# Mutating an antibody against a stress-response A/B barrel protein

A loop glycine, with only backbone to offer a partner, sat among the prolines and acidic residues of this binding site. The target was a stress-response A/B barrel domain-containing protein from Desulfovibrionaceae, and the binder was an antibody Fv. All structures and binding outcomes here were computed, not measured.

Target: MLKHIVWWTLKDEAEGATGAENGRKMLEMLRGLEGRIPSLRSIDVSMEFLGSTTEPCQIILLSTHDDAEGLKAYAEHPEHMKCVEFIKKIVASRKAIDFIV

Starting design: VH: DVQLQESGPSLVKPSQTLSLTCSVTGDSVTSNAWSWIRKFPGNRLEYMGYVTRRGDTGYNPSLKSRISITRDTSKNQYYLDLNSVTTEDTATYYCANNNSGYWGQGTLVTVSA VL: DIVLTQSPATLSVTPGNSVSLSCRASQSVLKALHWYQQKSHESPRLLIKYVSKRLSGIPSRFSGSGSGTDFTLSINSVETEDFGMYFCQQVVQQPFTFGGGTKLEIK

Predicted complex (target, then binder):
């Protein structure tokens, strides 16, 4: 099983909205992918961070897939690409880790 | 191992509601997304809908006004309700995980007066 | 809905020969296409996911190819255990539609 972790920081303002407003919209869009993309076994998205957090992060995603081909199918899926088009407009930074368990 | 088992009536009268249960073992019903698929006489398969880990549903538009998929986490089961059935709903019904790697054995439901 | 058309509807083959089964989509499904086998009185069995990835335990005589709208399941040196129905399924958008199936008969 493959785990995909992505965390972002957001622009202070973009698309006529604050980073907080854009982050909430992004969170709702990403959570809505579950069930619509079969290769996406699970997806968890949060904007709620504990004070112990050391990385600059405003929104984090954890998804699971069967394997690398499943991750690729998720990444290329039209429903995911709709999210990517919005995320590109509002994101300041992005980091990702992909690992096998 | 994950195992799925359908149960419910084999005969339903027209205009009634078809109600089926899928019992899940080897996994929690809240740890995956689950679906219902049916096979008509003549070997046509139809994807009916799904329920997610969070309880959200999505339905085939051809069934949207008649279909409901629910679950009971305490029994580790999920359910299909299909309202207002006709003889055209006669099919073998399968429960499956949403990535379709695990299928139940199937249950034939005949809709007849 | 995305319509998947499988051909031929029935394919008769002598064991040891090779066959190809076709699945054609009404619009691009990228590589989001799965192949299933269903034998009499059994549930469908996932053979190949994402066009070409065989599941664990599936014999290497099964292979898949294609992208976009045209897909092929190939079976090299068909064995008597391979007879049954074969279905393709698109998993690019809901509802995840299936093809009408190809019946493989052993001659």

HC and LC mark the antibody's heavy and light chains, each numbered sequentially; unprefixed residues belong to the target. Each round mutated the template, the best design so far.

## Round 1: HC R54H and HC N98M

HC R54H with HC N98M appeared detrimental to predicted binding. HC R54, in CDR-H2, had formed a salt bridge with D44 and hydrogen-bonded to the I43 backbone, while HC N98, in CDR-H3, bonded to the G35 backbone. The mutant could not be placed reliably, leaving the blame unassigned.

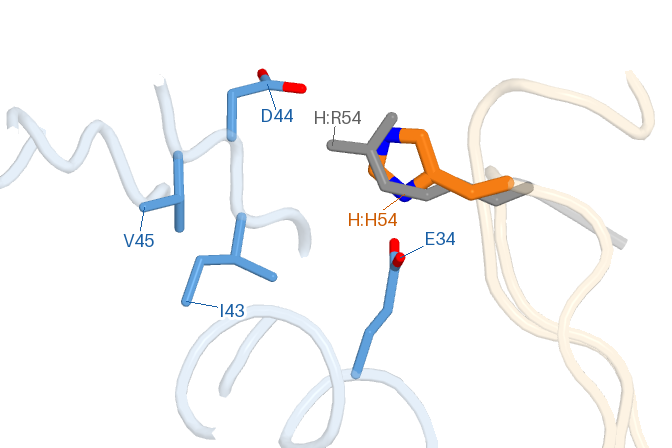
HC R54H, with the old side chain gray, the new one orange, and target E34, I43, D44 and V45 blue. Here and below, any dashes link polar atoms that lie close in one sampled model; some don't hold up in repeat predictions, and the text doesn't count them.

## Round 2: HC R53I and LC Q94N

Against the template, HC R53I with LC Q94N lost on predicted binding. HC R53, in CDR-H2, had paired with E34 and D44, and LC Q94, in CDR-L3, had reached the G35 backbone. Isoleucine lacks the charge and asparagine is shorter, so either could have mattered, but no dependable structure emerged.

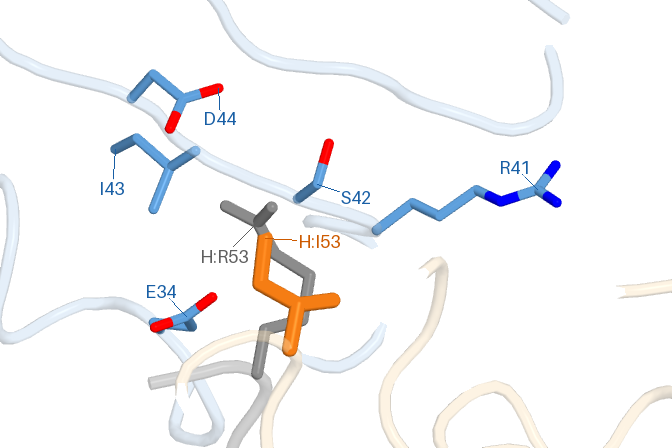
HC R53I beside target E34, S42, I43 and D44.

## Round 3: HC Y50K

The predicted effect of HC Y50K was weaker binding. This CDR-H2 tyrosine had rested against G35. The mutant's placement was uncertain, but a flexible lysine plausibly covered bare backbone less well than a flat ring.

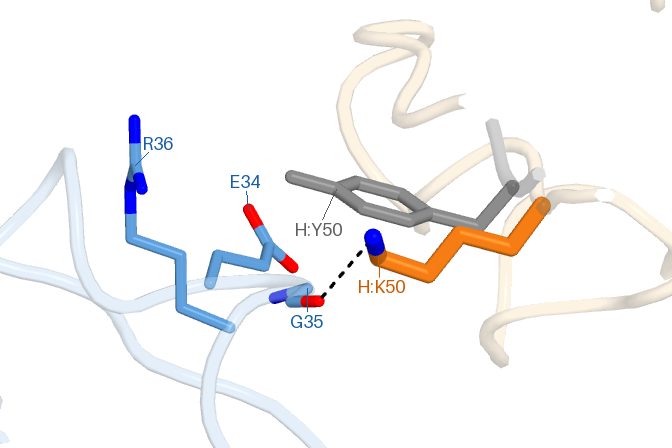
HC Y50K near target E34, G35 and R36.

## Round 4: HC T52K and LC V92N

HC T52K with LC V92N looked harmful to modelled binding. HC T52, in CDR-H2, had leaned on E34, and LC V92, in CDR-L3, on P78. Lysine added length and asparagine polarity, though the complex was too uncertain to show how either fitted.

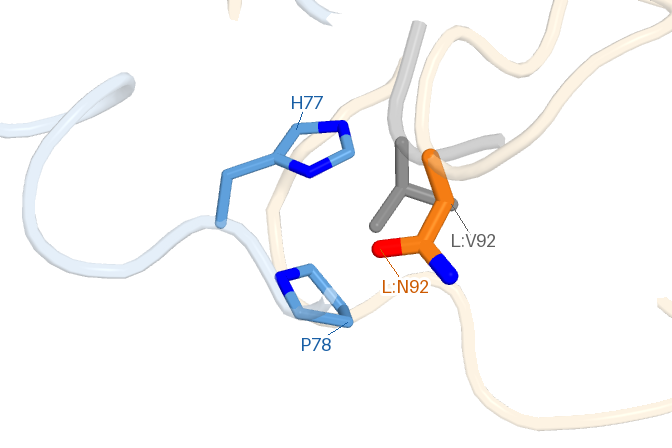
LC V92N beside target H77 and P78.

## Round 5: HC R53Y and LC V91E

HC R53Y with LC V91E was predicted to lose to the template. The pair removed the positive charge facing E34 and D44 and put an acid where CDR-L3 had met the nonpolar P38 ring. Both were plausible costs, with no trustworthy structure to check.

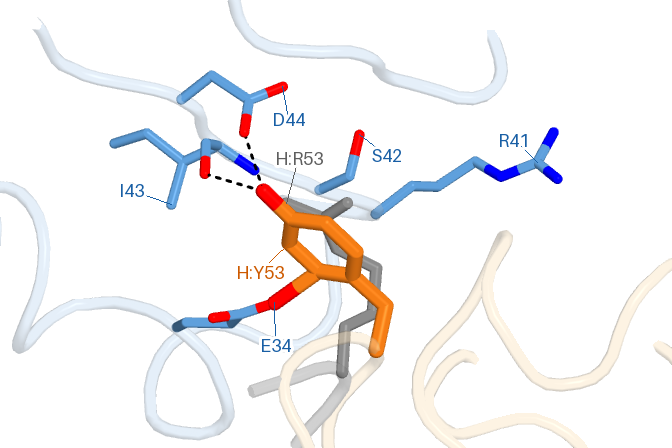
HC R53Y near target E34, S42, I43 and D44.

## Round 6: LC V92A

The computed effect of LC V92A was much stronger binding, and this design became the template. Alanine still nestled against P78, but the backbone hydrogen bond to H77 disappeared. So did the HC N98 bond to G35 and the LC K49 salt bridges to D66 and D67. These losses did not explain the gain.

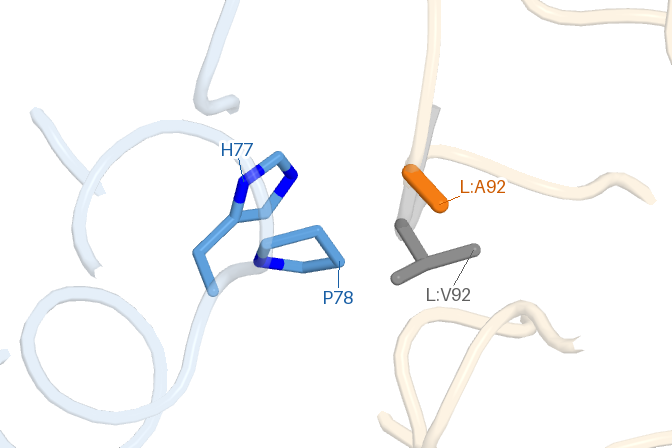
LC V92A beside target H77 and P78.

## Round 7: HC R54I

HC R54I appeared inconsequential for predicted binding and was not kept. Isoleucine only grazed E34, giving up arginine's salt bridge to D44 but also removing a positive charge near R31. The lost attraction and relieved repulsion may have cancelled.

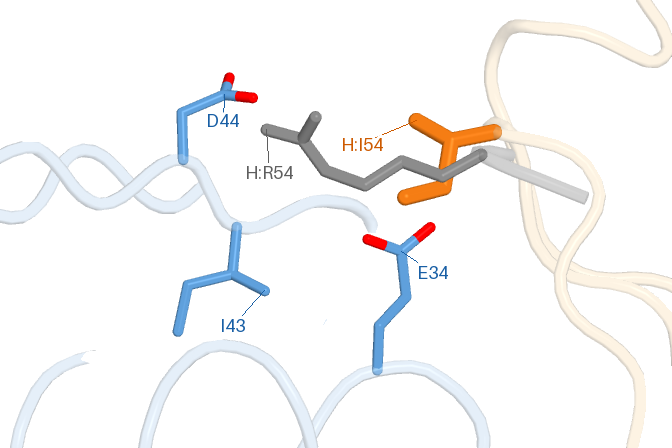
HC R54I near target E34, I43 and D44.

## Round 8: HC N98W and LC F96E

Against the template, HC N98W with LC F96E lost heavily on predicted binding. HC N98 had skimmed G35, I37 and P38, while LC F96, in CDR-L3, lay against R36 and P38. With no reliable arrangement to inspect, tryptophan's bulk and the loss of phenylalanine's ring both remained suspects.

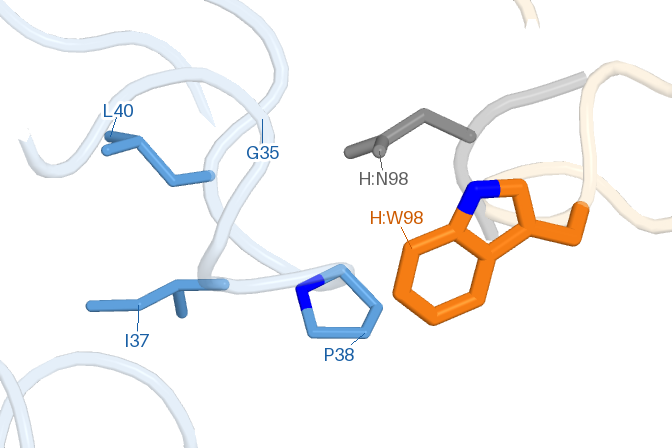
HC N98W near target G35, I37, P38 and L40.

## Round 9: LC K53H and LC A92S

The expected effect of LC K53H with LC A92S was weaker binding. In CDR-L2, histidine replaced lysine's salt bridge to E69 with a hydrogen bond, while serine only brushed P78. Either loss might have outweighed the bonds that HC R54 and HC N98 regained to the target backbone.

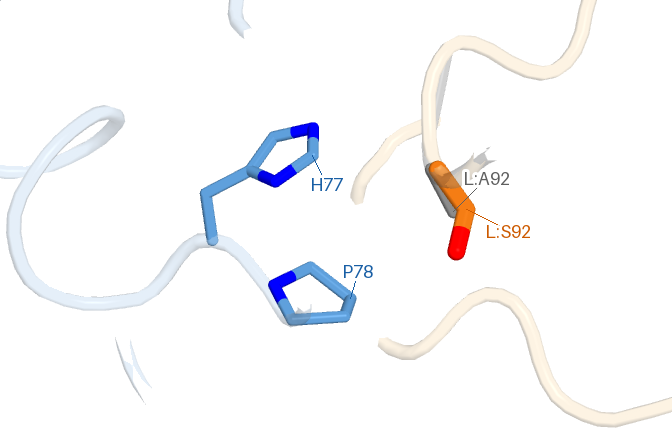
LC A92S beside target H77 and P78.

## Round 10: HC Y50S

HC Y50S appeared to weaken predicted binding. Serine made no lasting contact where tyrosine had covered G35, and LC Q94 slipped off R36. New polar contacts to E34 and D66 elsewhere apparently could not make up for the ring.

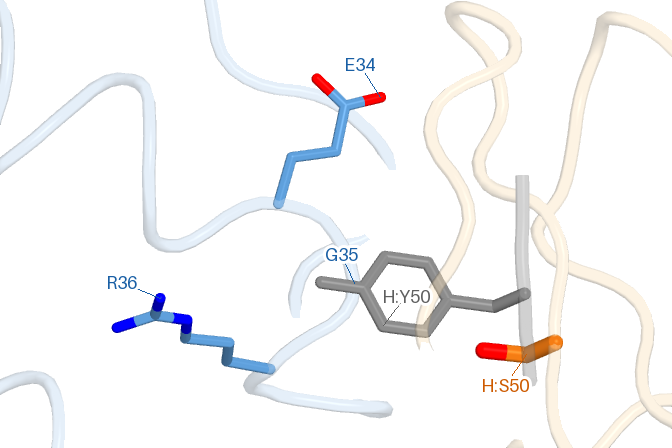
HC Y50S near target E34, G35 and R36.

## Round 11: HC Y50E

HC Y50E fell behind the template on modelled binding. Glutamate scarcely reached G35, and HC T52 and HC R53 lost their packing against E34 as HC R54 moved in. Lysine, serine and glutamate had all fared worse here, suggesting that shape mattered more than charge.

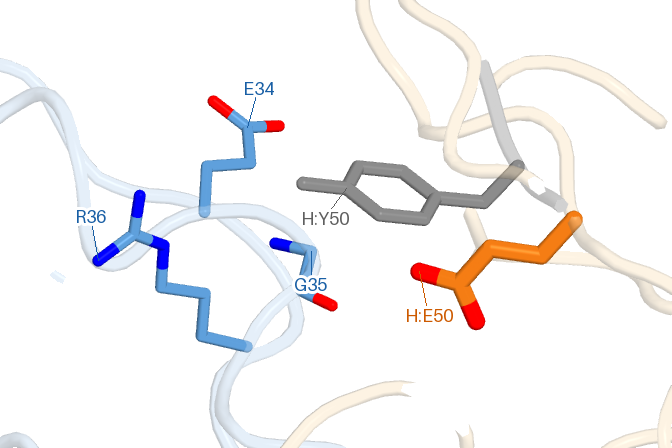
HC Y50E near target E34, G35 and R36.

## Round 12: LC A32L and LC A92V

LC A32L with LC A92V left predicted binding about the same, and the template stood. Leucine, in CDR-L1, settled against A73 and H77, where alanine had only skirted H77. Valine restored its backbone bond to H77, but LC Q94 let go of G35 and R36. Since valine had earlier been much worse than alanine, leucine may have compensated for it.

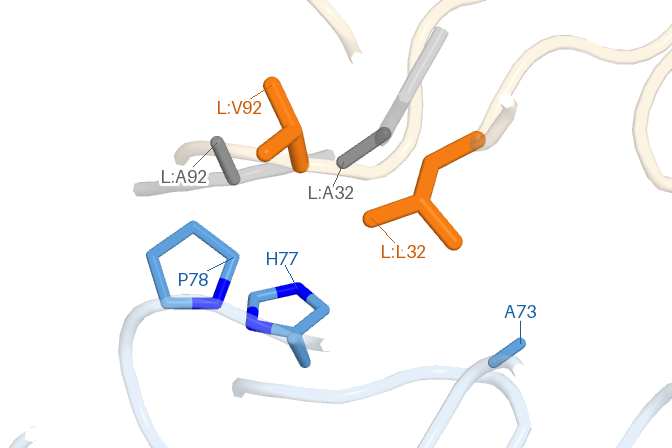
LC A92V and LC A32L beside target A73, H77 and P78.

## Round 13: LC V91I

LC V91I appeared neutral for computed binding and was not adopted. Isoleucine preserved valine's packing against P38 and backbone bond to H77, although LC Y50 eased away from S39. The position seemed to have room for a slightly larger hydrophobic residue.

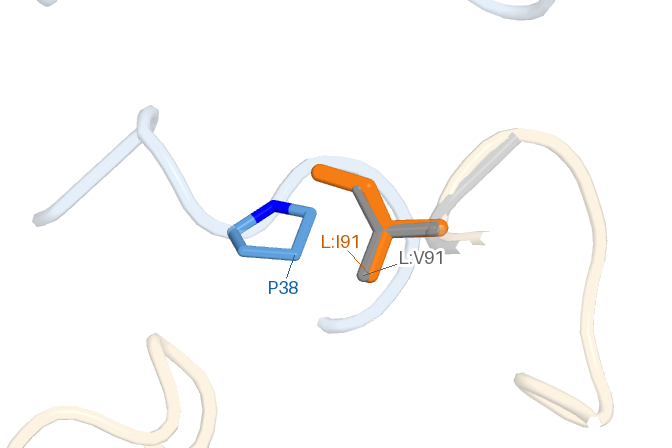
LC V91I beside target P38.

## Round 14: HC R53K and LC F96Y

HC R53K with LC F96Y trailed the template by a wide margin in predicted binding. HC R53 had combined salt bridges to E34 and D44 with a bond to the I43 backbone, a network lysine's single amine might not span. Tyrosine added a hydroxyl to the ring facing R36 and P38. No convincing complex emerged, and neither mutation was tested alone.

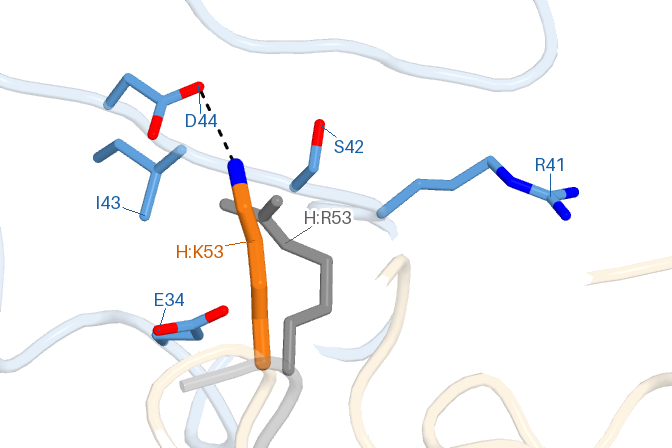
HC R53K near target E34, S42, I43 and D44.

## Round 15: HC Y50S and LC Y50M

The modelled effect of HC Y50S with LC Y50M was much weaker binding. Serine again lost touch with G35. Methionine, in CDR-L2, kept tyrosine's contact with A73 but lost its packing and hydrogen bond at S39. HC Y50S alone had cost less, so methionine probably added to the damage in this pairing.

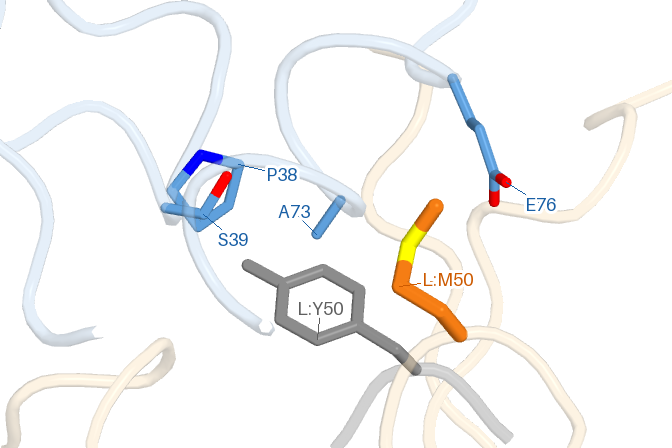
LC Y50M near target P38, S39, A73 and E76.

## Round 16: LC Y50E

LC Y50E appeared beneficial to predicted binding and joined the template. Like methionine, glutamate kept A73 and gave up S39. This time, however, LC K49 regained its salt bridge to D66, and HC N98 its bond to G35. The benefit may have been indirect, as glutamate itself formed no salt bridge with the target.

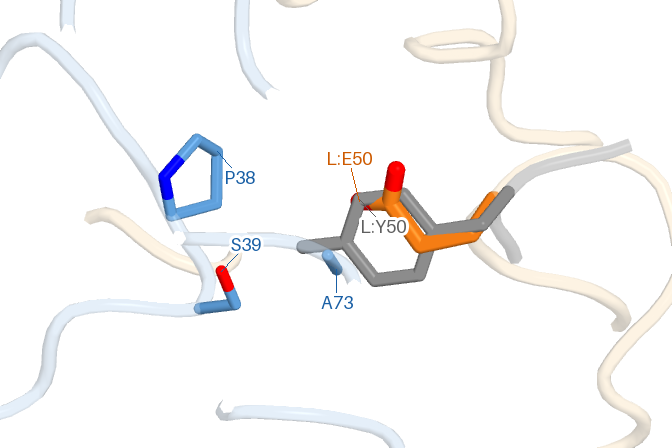
LC Y50E near target P38, S39 and A73.

## Round 17: HC A33V and LC A32N

Against the template, HC A33V with LC A32N won on predicted binding, and both were kept. Valine, in CDR-H1, pressed against E34, which alanine had hardly reached. Asparagine only brushed H77 and P78, and LC A92 lost its packing against P78. The closer fit at E34 was a plausible cause, but the mutations were never separated.

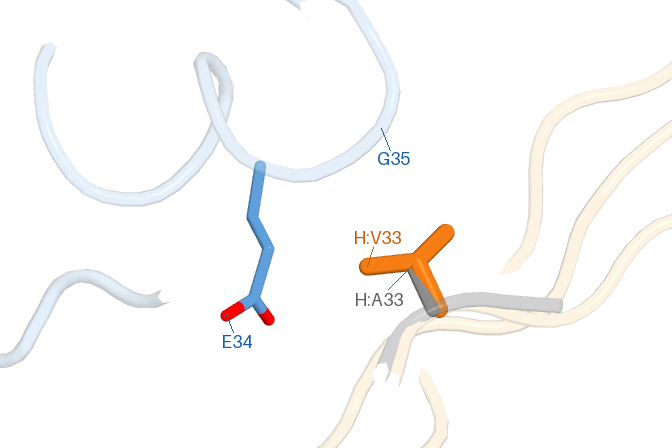
HC A33V beside target E34 and G35.

## HC A33V, LC A32N, LC Y50E and LC V92A together

The best design carried these four mutations and was predicted to bind far better than the start, with a confidently modelled interface.

Final design: VH: DVQLQESGPSLVKPSQTLSLTCSVTGDSVTSNVWSWIRKFPGNRLEYMGYVTRRGDTGYNPSLKSRISITRDTSKNQYYLDLNSVTTEDTATYYCANNNSGYWGQGTLVTVSA VL: DIVLTQSPATLSVTPGNSVSLSCRASQSVLKNLHWYQQKSHESPRLLIKEVSKRLSGIPSRFSGSGSGTDFTLSINSVETEDFGMYFCQQVAQQPFTFGGGTKLEIK

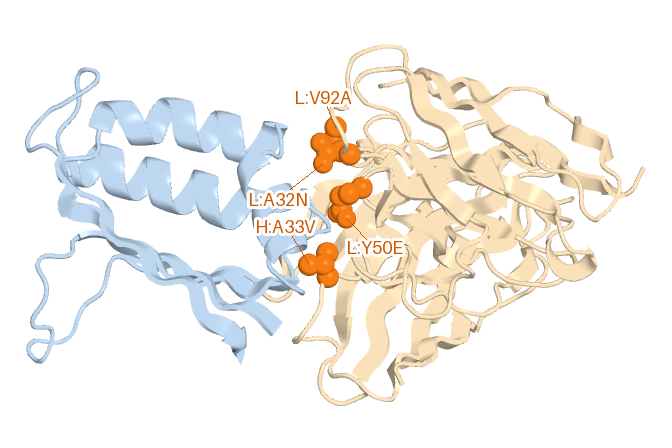
The final complex, with the target pale blue, the binder pale orange and the mutated side chains as orange spheres.

## What this target wanted

The predictions favored close coverage of the target loop from E34 to P38. Arginine at HC 53 bridged E34 and D44, tyrosine at HC 50 covered G35, and the amides of HC N98 and LC Q94 bonded to that glycine's backbone. Phenylalanine at LC 96 and valine or isoleucine at LC 91 gave P38 nonpolar partners.

Around that core, the favored design had LC K49 and LC K53 facing the acidic patch of D66, D67 and E69. Alanine at LC 92 and glutamate at LC 50 each improved predicted binding, while HC V33 and LC N32 did so as a pair.

The clearest thing to avoid was a small or charged residue at HC 50. Every design replacing HC R53 or LC F96 also fared worse in the predictions, even with conservative swaps, although each carried a second mutation that could have shared the blame.